# Substitutions in a nanobody against a MoaD/ThiS family protein

The target was a bacterial MoaD/ThiS family protein: MAKEVLVKYFNIIRGITSKSEERIRLNDEAVLSDLLFHLIDIYGQSFEKYIFNDKRELNSYIHLARKGQLNTVSLKQKINNDDEYYLFVAISGG

The starting nanobody, numbered sequentially along its chain, was: QVQLQESGGGLVQAGGSLRLSCAASGNIGSFPFAGWYRQAPGKEREFVAGIDFFGDTYYADSVKGRFTISRDNAKNTVYLQMNSLKPEDTAVYYCAVRPRYSADDPSGYLYWGQGTQVTVSS

Here is the predicted structure of the unmutated complex.
């Protein structure tokens, strides 16, 4: 079975993808990191370098959030059908 | 371990067509992602076209409408049909695959072929 999610892009990430949002279909066994790997496959090294550090961890200024989720997402968390994810840049004031 | 072998590259005049093939070891129909990338001399490798587990296709804006990706699961082969070729399409074309989901391979690395040269003369 497939899950379909909406990803919304903000800030410079919109420039890299040339899209404000897109729908992505993922296999039932996929976790949140599989969403990011799917995007890396399509958008290539410029996206990957901006999103991930050398250890394949999100850069500290990159935020990934799920609509309605109060706690920080885990890249190992399950994806649910009709999830909405926000991918954006936020730089702390300090 | 996935092995990939590209073929079908060559020299073609602008406006012409080529079909690239990428034969994979293993069951390509189960892969989360298979795609084509290209690298021109002195430039970074860039995405060209991809096909996911479901058969959904993705294209770089520069090739949309001219290139078509497809696969044949029985032959474990991915194809790139390149029509209306332009000199700026000149590059080494690489097949790449992501053969497993993160649960089975948390690294998330792509496996790459050796590349096939495409040269489009004006």
């Amino acid at each position: 079975m497939a899950k379909e999610v909406l990803v919304k892009y903000f800030n410079i990430i919109r420039g890299i993808t040339s899209k404000s949002e897109e729908r992505i279909r993922l296999n039932d066994e996929a976790v949140l990191s599989d969403l990011l790997f799917h995007l890396i496959d399509i958008y290539g090294q410029s996206f990957e370098k901006y999103i991930f550090n050398d250890k394949r961890e999100l850069n500290s200024y990159i935020h990934l959030a799920r609509k309605g989720q109060l706690n920080t997402v885990s890249l190992k968390q399950k994806i649910n059908n009709d999830d909405e994810y926000y991918l954006f840049v936020a730089i702390s004031g300090g | 371990q996935v092995q990939l072998q590209e073929s079908g590259g060559g020299l073609v005049q602008a406006g012409g067509s080529l079909r690239l093939s990428c034969a994979a070891s293993g069951n390509i129909g189960s892969f989360p992602f298979a795609g084509w990338y290209r690298q021109a001399p002195g430039k970074e490798r860039e995405f060209v076209a991809g096909i996911d587990f479901f058969g959904d296709t993705y294209y770089a804006d520069s090739v949309k409408g001219r290139f078509t990706i497809s696969r044949d699961n029985a032959k474990n082969t991915v194809y790139l049909q390149m029509n209306s070729l332009k000199p700026e399409d000149t590059a080494v074309y690489y097949c790449a695959v992501r053969p497993r989901y993160s649960a089975d391979d948390p690294s998330g690395y792509l496996y790459w072929g050796q590349g096939t040269q495409v040269t489009v003369s004006s």

All structures and outcomes here were computed, not measured in an experiment.

## Round 1: Arg98→Glu

The Arg98→Glu variant's predicted grip was far looser than that of the starting design, which remained the incumbent, or best design so far. In the binder's CDR3 loop, Arg98 had rested against target Phe37 and formed a salt bridge with target Asp41. The variant could not be placed reliably, plausibly because glutamate turned that attraction into repulsion.

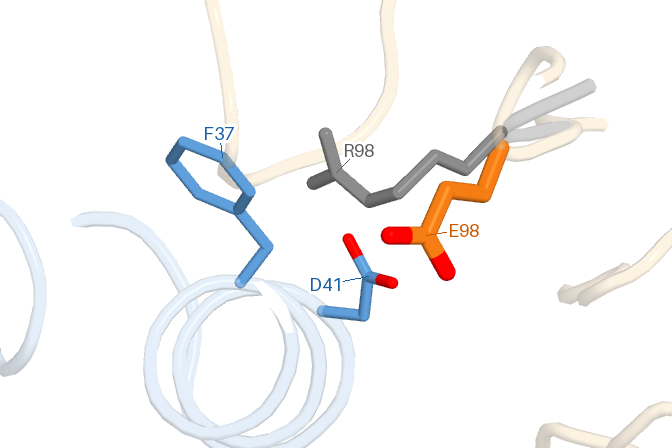
Arg98→Glu overlaid on the earlier pose near target Phe37 and Asp41, with the old side chain gray, the new one orange and target residues blue. The close-ups each come from a single predicted structure, whose polar contacts are dashed; the text goes by what most predictions agree on, which may be fewer bonds.

## Round 2: Phe33→Leu and Phe54→Asn

With Phe33→Leu and Phe54→Asn on the binder, predicted binding fell steeply, and the pair was dropped. Phe33 in CDR1 had covered target Asp41 and Ile42, while Phe54 in CDR2 lay against target Ala2, Arg25, Leu26 and Asn27. No convincing binding mode remained, and losing either ring could have been responsible.

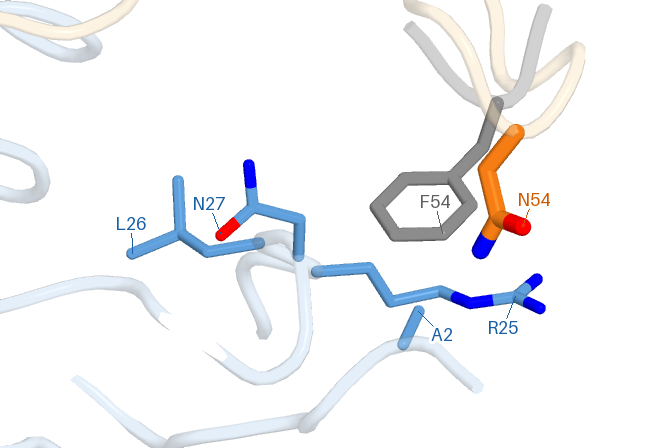
Phe54→Asn beside target Ala2, Arg25, Leu26 and Asn27.

## Round 3: Asp56→Gln

Once Asp56→Gln was made, the binder was predicted to hold far more loosely, so the incumbent stood. This CDR2 aspartate had formed a salt bridge with target Arg25, which neutral glutamine only grazed. Binder Gly108 also lost its backbone hydrogen bond to target Arg56. Polarity alone was apparently no replacement for the negative charge.

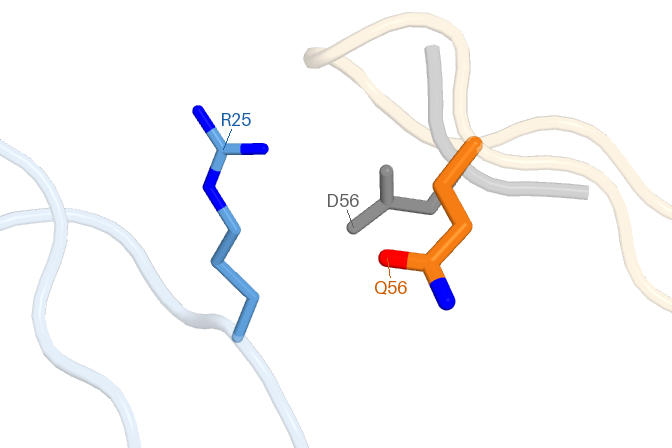
Asp56→Gln beside target Arg25.

## Round 4: Ser107→Tyr

Computed against the incumbent, Ser107→Tyr was about neutral for binding and was not kept. Tyrosine preserved this CDR3 position's backbone hydrogen bond to target Arg56 and added packing against the same residue. A backbone bond can survive a change of side chain, which may explain the tolerance.

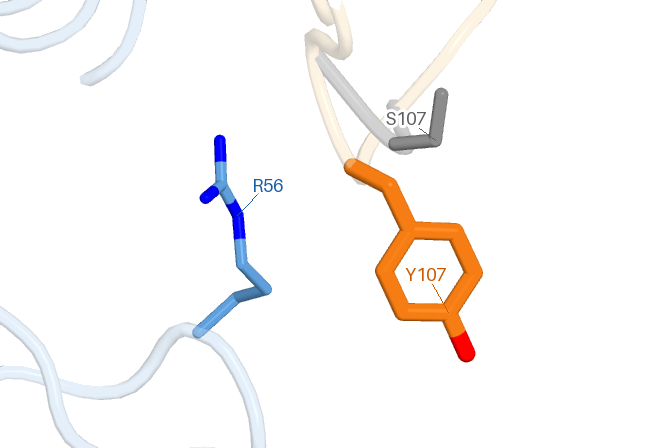
Ser107→Tyr beside target Arg56.

## Round 5: Tyr101→Leu and Gly108→Pro

The predicted affinity with Tyr101→Leu and Gly108→Pro came out far behind the incumbent's, and both were discarded. In CDR3, Tyr101 had leaned on target Asn27, Glu29 and Asp34, and Gly108 had made a backbone hydrogen bond to target Arg56. The variant's placement was uncertain. Leucine may have suited that polar patch poorly, or proline may have distorted the loop.

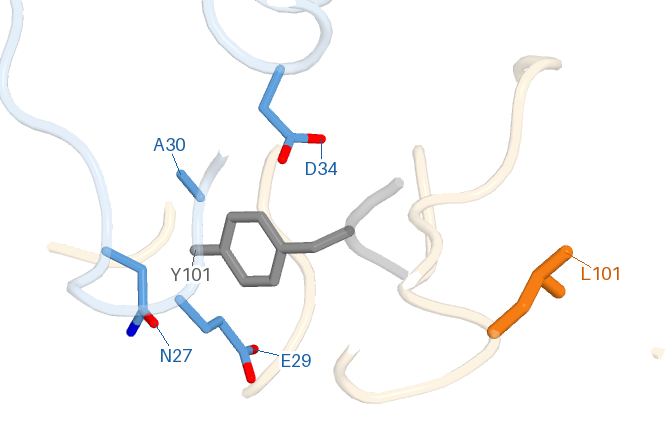
Tyr101→Leu overlaid on the earlier pose near target Asn27, Glu29, Ala30 and Asp34.

## Round 6: Pro106→Asp and Leu110→Gln

With Pro106→Asp and Leu110→Gln, the modelled grip was about as tight as before, and the incumbent stayed. Both CDR3 residues had been peripheral, with Pro106 brushing target Phe37 and Leu110 brushing target Asp41. Asp106 found no lasting partner, while Gln110 hydrogen-bonded to target Asp41.

Gains and losses elsewhere may have cancelled. Binder Phe33 reached target His38 and binder Tyr101 bonded to the backbone of target Asn27, but the binder's Phe54 left that asparagine, and its Gly108 and Tyr109 let go of target Arg56.

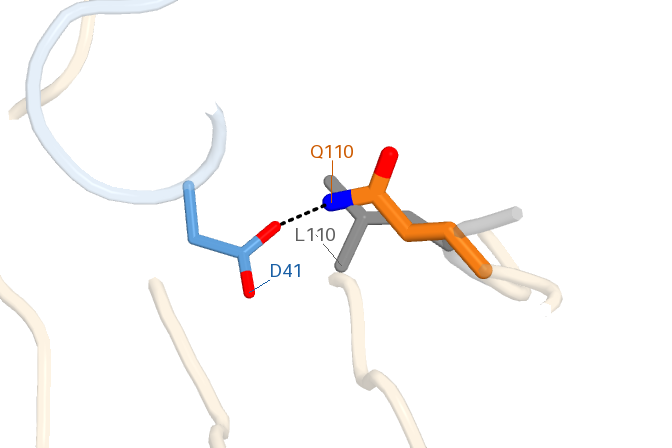
Leu110→Gln beside target Asp41.

## Round 7: Phe33→Pro

Phe33→Pro on the binder sent predicted binding sharply down and was rejected. The ring that had covered target Asp41 and Ile42 was gone, and no dependable complex emerged. This single substitution pointed to position 33 as important, although proline could have bent CDR1 as well as removing packing.

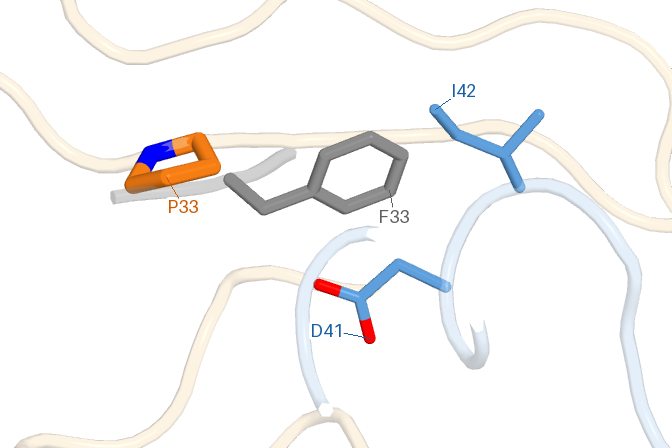
Phe33→Pro overlaid on the earlier pose near target Asp41 and Ile42.

## Round 8: Phe33→Val and Leu110→Asp

Once it carried Phe33→Val and Leu110→Asp, the binder was expected to bind far more loosely, and neither was retained. Its position on the target was unresolved. Valine probably lacked the ring's reach toward target Asp41 and Ile42, while aspartate may have been repelled by target Asp41, which Leu110 had skimmed.

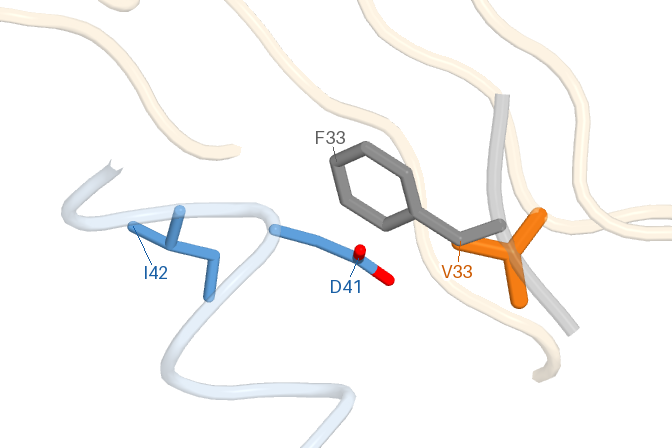
Phe33→Val overlaid on the earlier pose near target Asp41 and Ile42.

## Round 9: Phe33→Val and Tyr58→Lys

The computed outcome of Phe33→Val with Tyr58→Lys was strongly negative, leaving the incumbent in place. Tyr58 in CDR2 had packed against target His38 and Ile42, sharing the isoleucine with binder Phe33. Removing both rings likely stripped cover from this target helix, but there was no trustworthy pose to inspect.

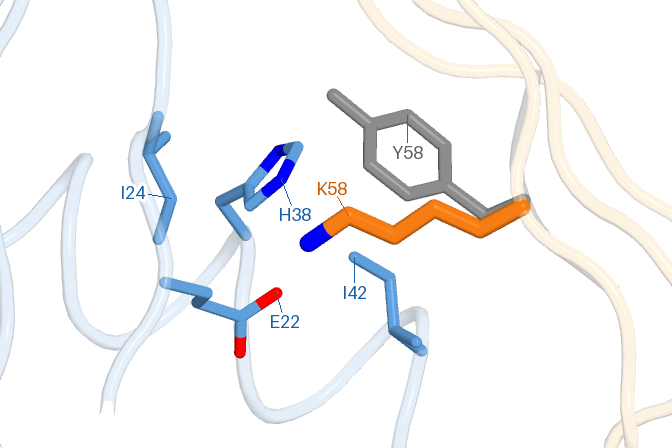
Tyr58→Lys overlaid on the earlier pose near target Glu22, Ile24, His38 and Ile42.

## Round 10: Phe33→Trp and Phe54→Leu

The predicted affinity with Phe33→Trp and Phe54→Leu came out ahead, and this variant became the incumbent. Trp33 kept the old contacts with target Asp41 and Ile42 and extended to target His38. Leu54 held target Ala2 and Arg25 but gave up target Leu26 and Asn27, which the binder's neighboring Phe53 picked up.

Broader coverage of the helix by the larger ring was a plausible reason, but the substitutions arrived together, so neither could take the credit alone.

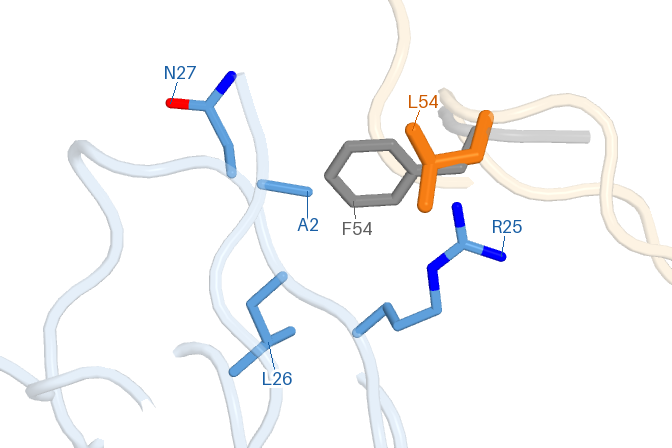
Phe54→Leu beside target Ala2, Arg25, Leu26 and Asn27.

## Round 11: Trp33→Tyr

The Trp33→Tyr variant's predicted grip was far looser, so tryptophan stayed. Trp33 had spanned target His38, Asp41 and Ile42, whereas tyrosine yielded no well-defined complex. Since phenylalanine had been tolerated in the starting design, smaller size seemed an incomplete explanation. Tyrosine's hydroxyl may have fitted poorly against the helix.

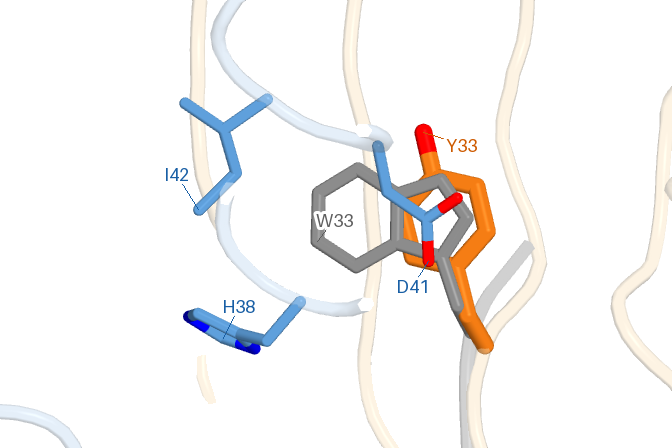
Trp33→Tyr beside target His38, Asp41 and Ile42.

## Round 12: Phe53→Ser

With Phe53→Ser on the binder, predicted binding rose, and serine joined Trp33 and Leu54 in the incumbent. This CDR2 position traded packing against target Ala2, Leu26 and Asn27 for a hydrogen bond to that asparagine.

The binder's Tyr37, Leu54 and Tyr101 gained packing against the target's Asp41, Leu26 and Glu29 respectively, though binder Ser102 lost its packing against target Phe37. A small polar side chain may have suited the asparagine while letting the rest of the interface settle.

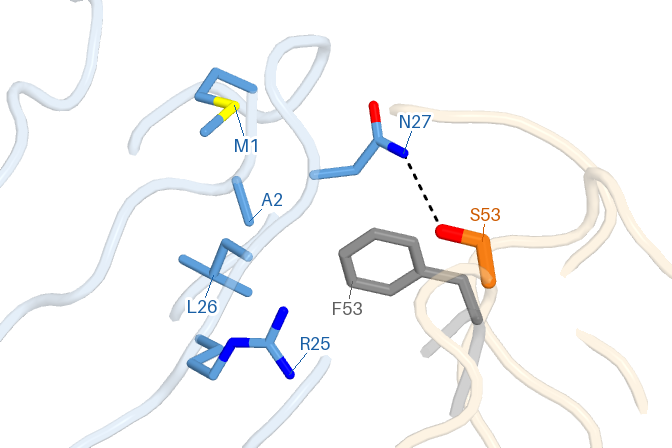
Phe53→Ser beside target Met1, Ala2, Arg25, Leu26 and Asn27.

## Round 13: Trp33→Val and Gly108→Glu

Once Trp33→Val and Gly108→Glu were introduced, modelled binding was far weaker, and both were set aside. No credible arrangement was found. Valine presumably could not cover target His38, Asp41 and Ile42 as tryptophan had. Binder Gly108 had by now only skirted target Phe37 and Arg56, but its flexibility might still have mattered.

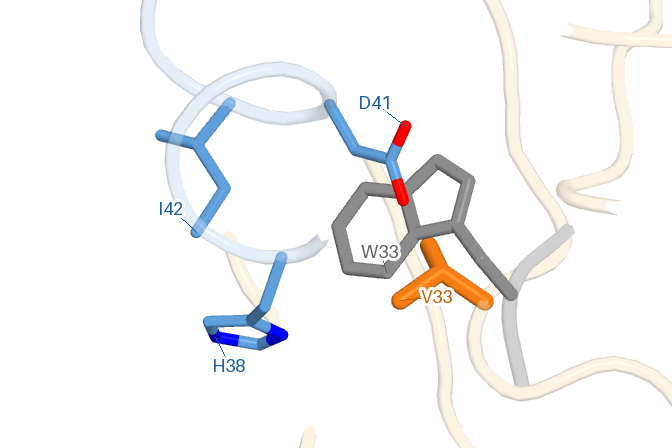
Trp33→Val overlaid on the earlier pose near target His38, Asp41 and Ile42.

## Round 14: Trp33→Met and Asp52→Trp

Computed against the incumbent, Trp33→Met with Asp52→Trp was strongly unfavorable and went no further. Met33 retained target Asp41 but lost target His38 and Ile42. In CDR2, Asp52 had lightly touched target Arg25 and His38, whereas Trp52 hydrogen-bonded to the histidine and packed against it and target Ile42.

Among other shifts, binder Tyr58 lost its packing against target His38, as did binder Tyr37 against target Asp41. A ring supplied from another position apparently could not stand in for Trp33, or was itself disruptive.

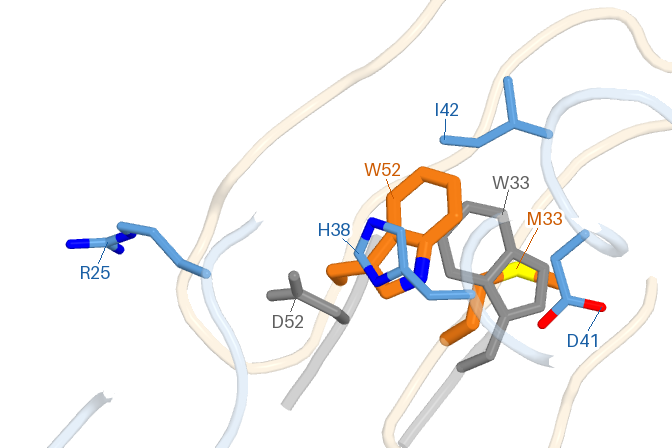
Asp52→Trp and Trp33→Met beside target Arg25, His38, Asp41 and Ile42.

## Round 15: Ser102→Asp

The predicted affinity of the Ser102→Asp variant came out behind, so serine was kept. This CDR3 serine had hydrogen-bonded to target Ser33 and Asp34, whereas aspartate merely grazed target Phe37. Binder Ala103 gained packing there, but binder Tyr101 slipped off target Asn27 and Glu29. Repulsion from target Asp34 may have shifted the loop.

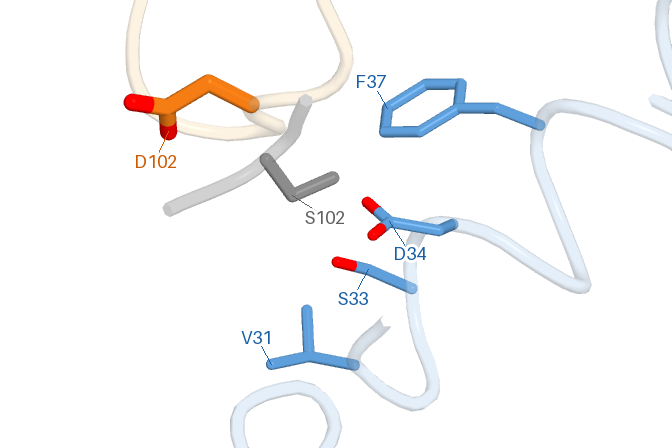
Ser102→Asp beside target Val31, Ser33, Asp34 and Phe37.

## Round 16: Leu54→Trp

The Leu54→Trp variant's modelled grip was far looser, and leucine remained. Tryptophan kept leucine's contacts with target Ala2, Arg25, Leu26 and Asn27 and added target Met1. However, the binder's Tyr37 and Tyr101 lost packing against the target's Asp41 and Glu29 respectively. The bulk may have nudged the binder, but the contacts did not fully explain so large a drop.

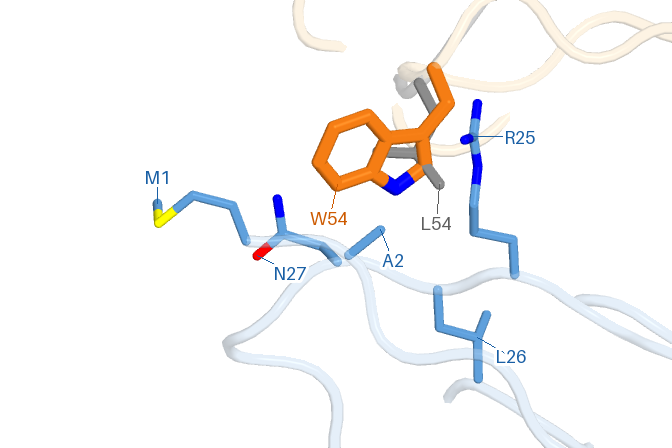
Leu54→Trp beside target Met1, Ala2, Arg25, Leu26 and Asn27.

## What the target wanted from a binder

The best design combined Phe33→Trp, Phe53→Ser and Phe54→Leu, and was predicted to bind far better than the start: QVQLQESGGGLVQAGGSLRLSCAASGNIGSFPWAGWYRQAPGKEREFVAGIDSLGDTYYADSVKGRFTISRDNAKNTVYLQMNSLKPEDTAVYYCAVRPRYSADDPSGYLYWGQGTQVTVSS

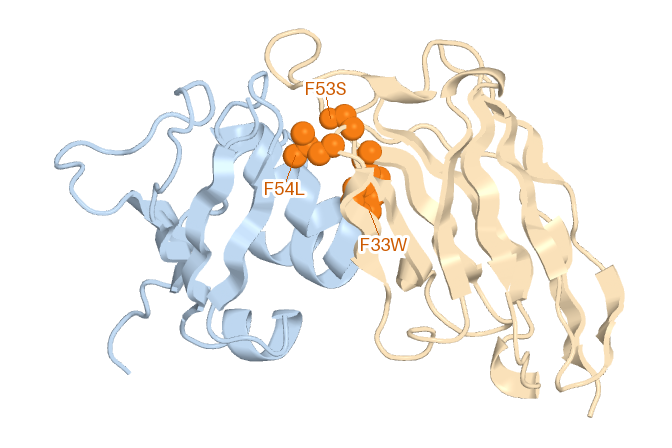
The final complex, with the target pale blue, the binder pale orange and the side chains that differ from the start as orange spheres.

The predictions favored aromatic cover over the target's helical His38, Asp41 and Ile42, supplied by the binder's Trp33 and Tyr58 with its framework Tyr37 and Phe47. They also favored complementary charges, with binder Asp56 facing target Arg25 and binder Arg98 facing target Asp41. Around target Leu26 and Asn27, the preferred binder pairing was a small polar Ser53 and a medium-sized hydrophobic Leu54. In CDR3, Tyr101 packing and a neutral, hydrogen-bonding Ser102 served the patch around target Asp34.

On the binder, the predictions argued against acids at 98 or 102, glutamine at 56, tryptophan at 54, and proline or tyrosine at 33. Aliphatic residues at 33 also fared poorly, though they appeared only in paired substitutions. New contacts from positions 107 and 110 came with no clear predicted gain.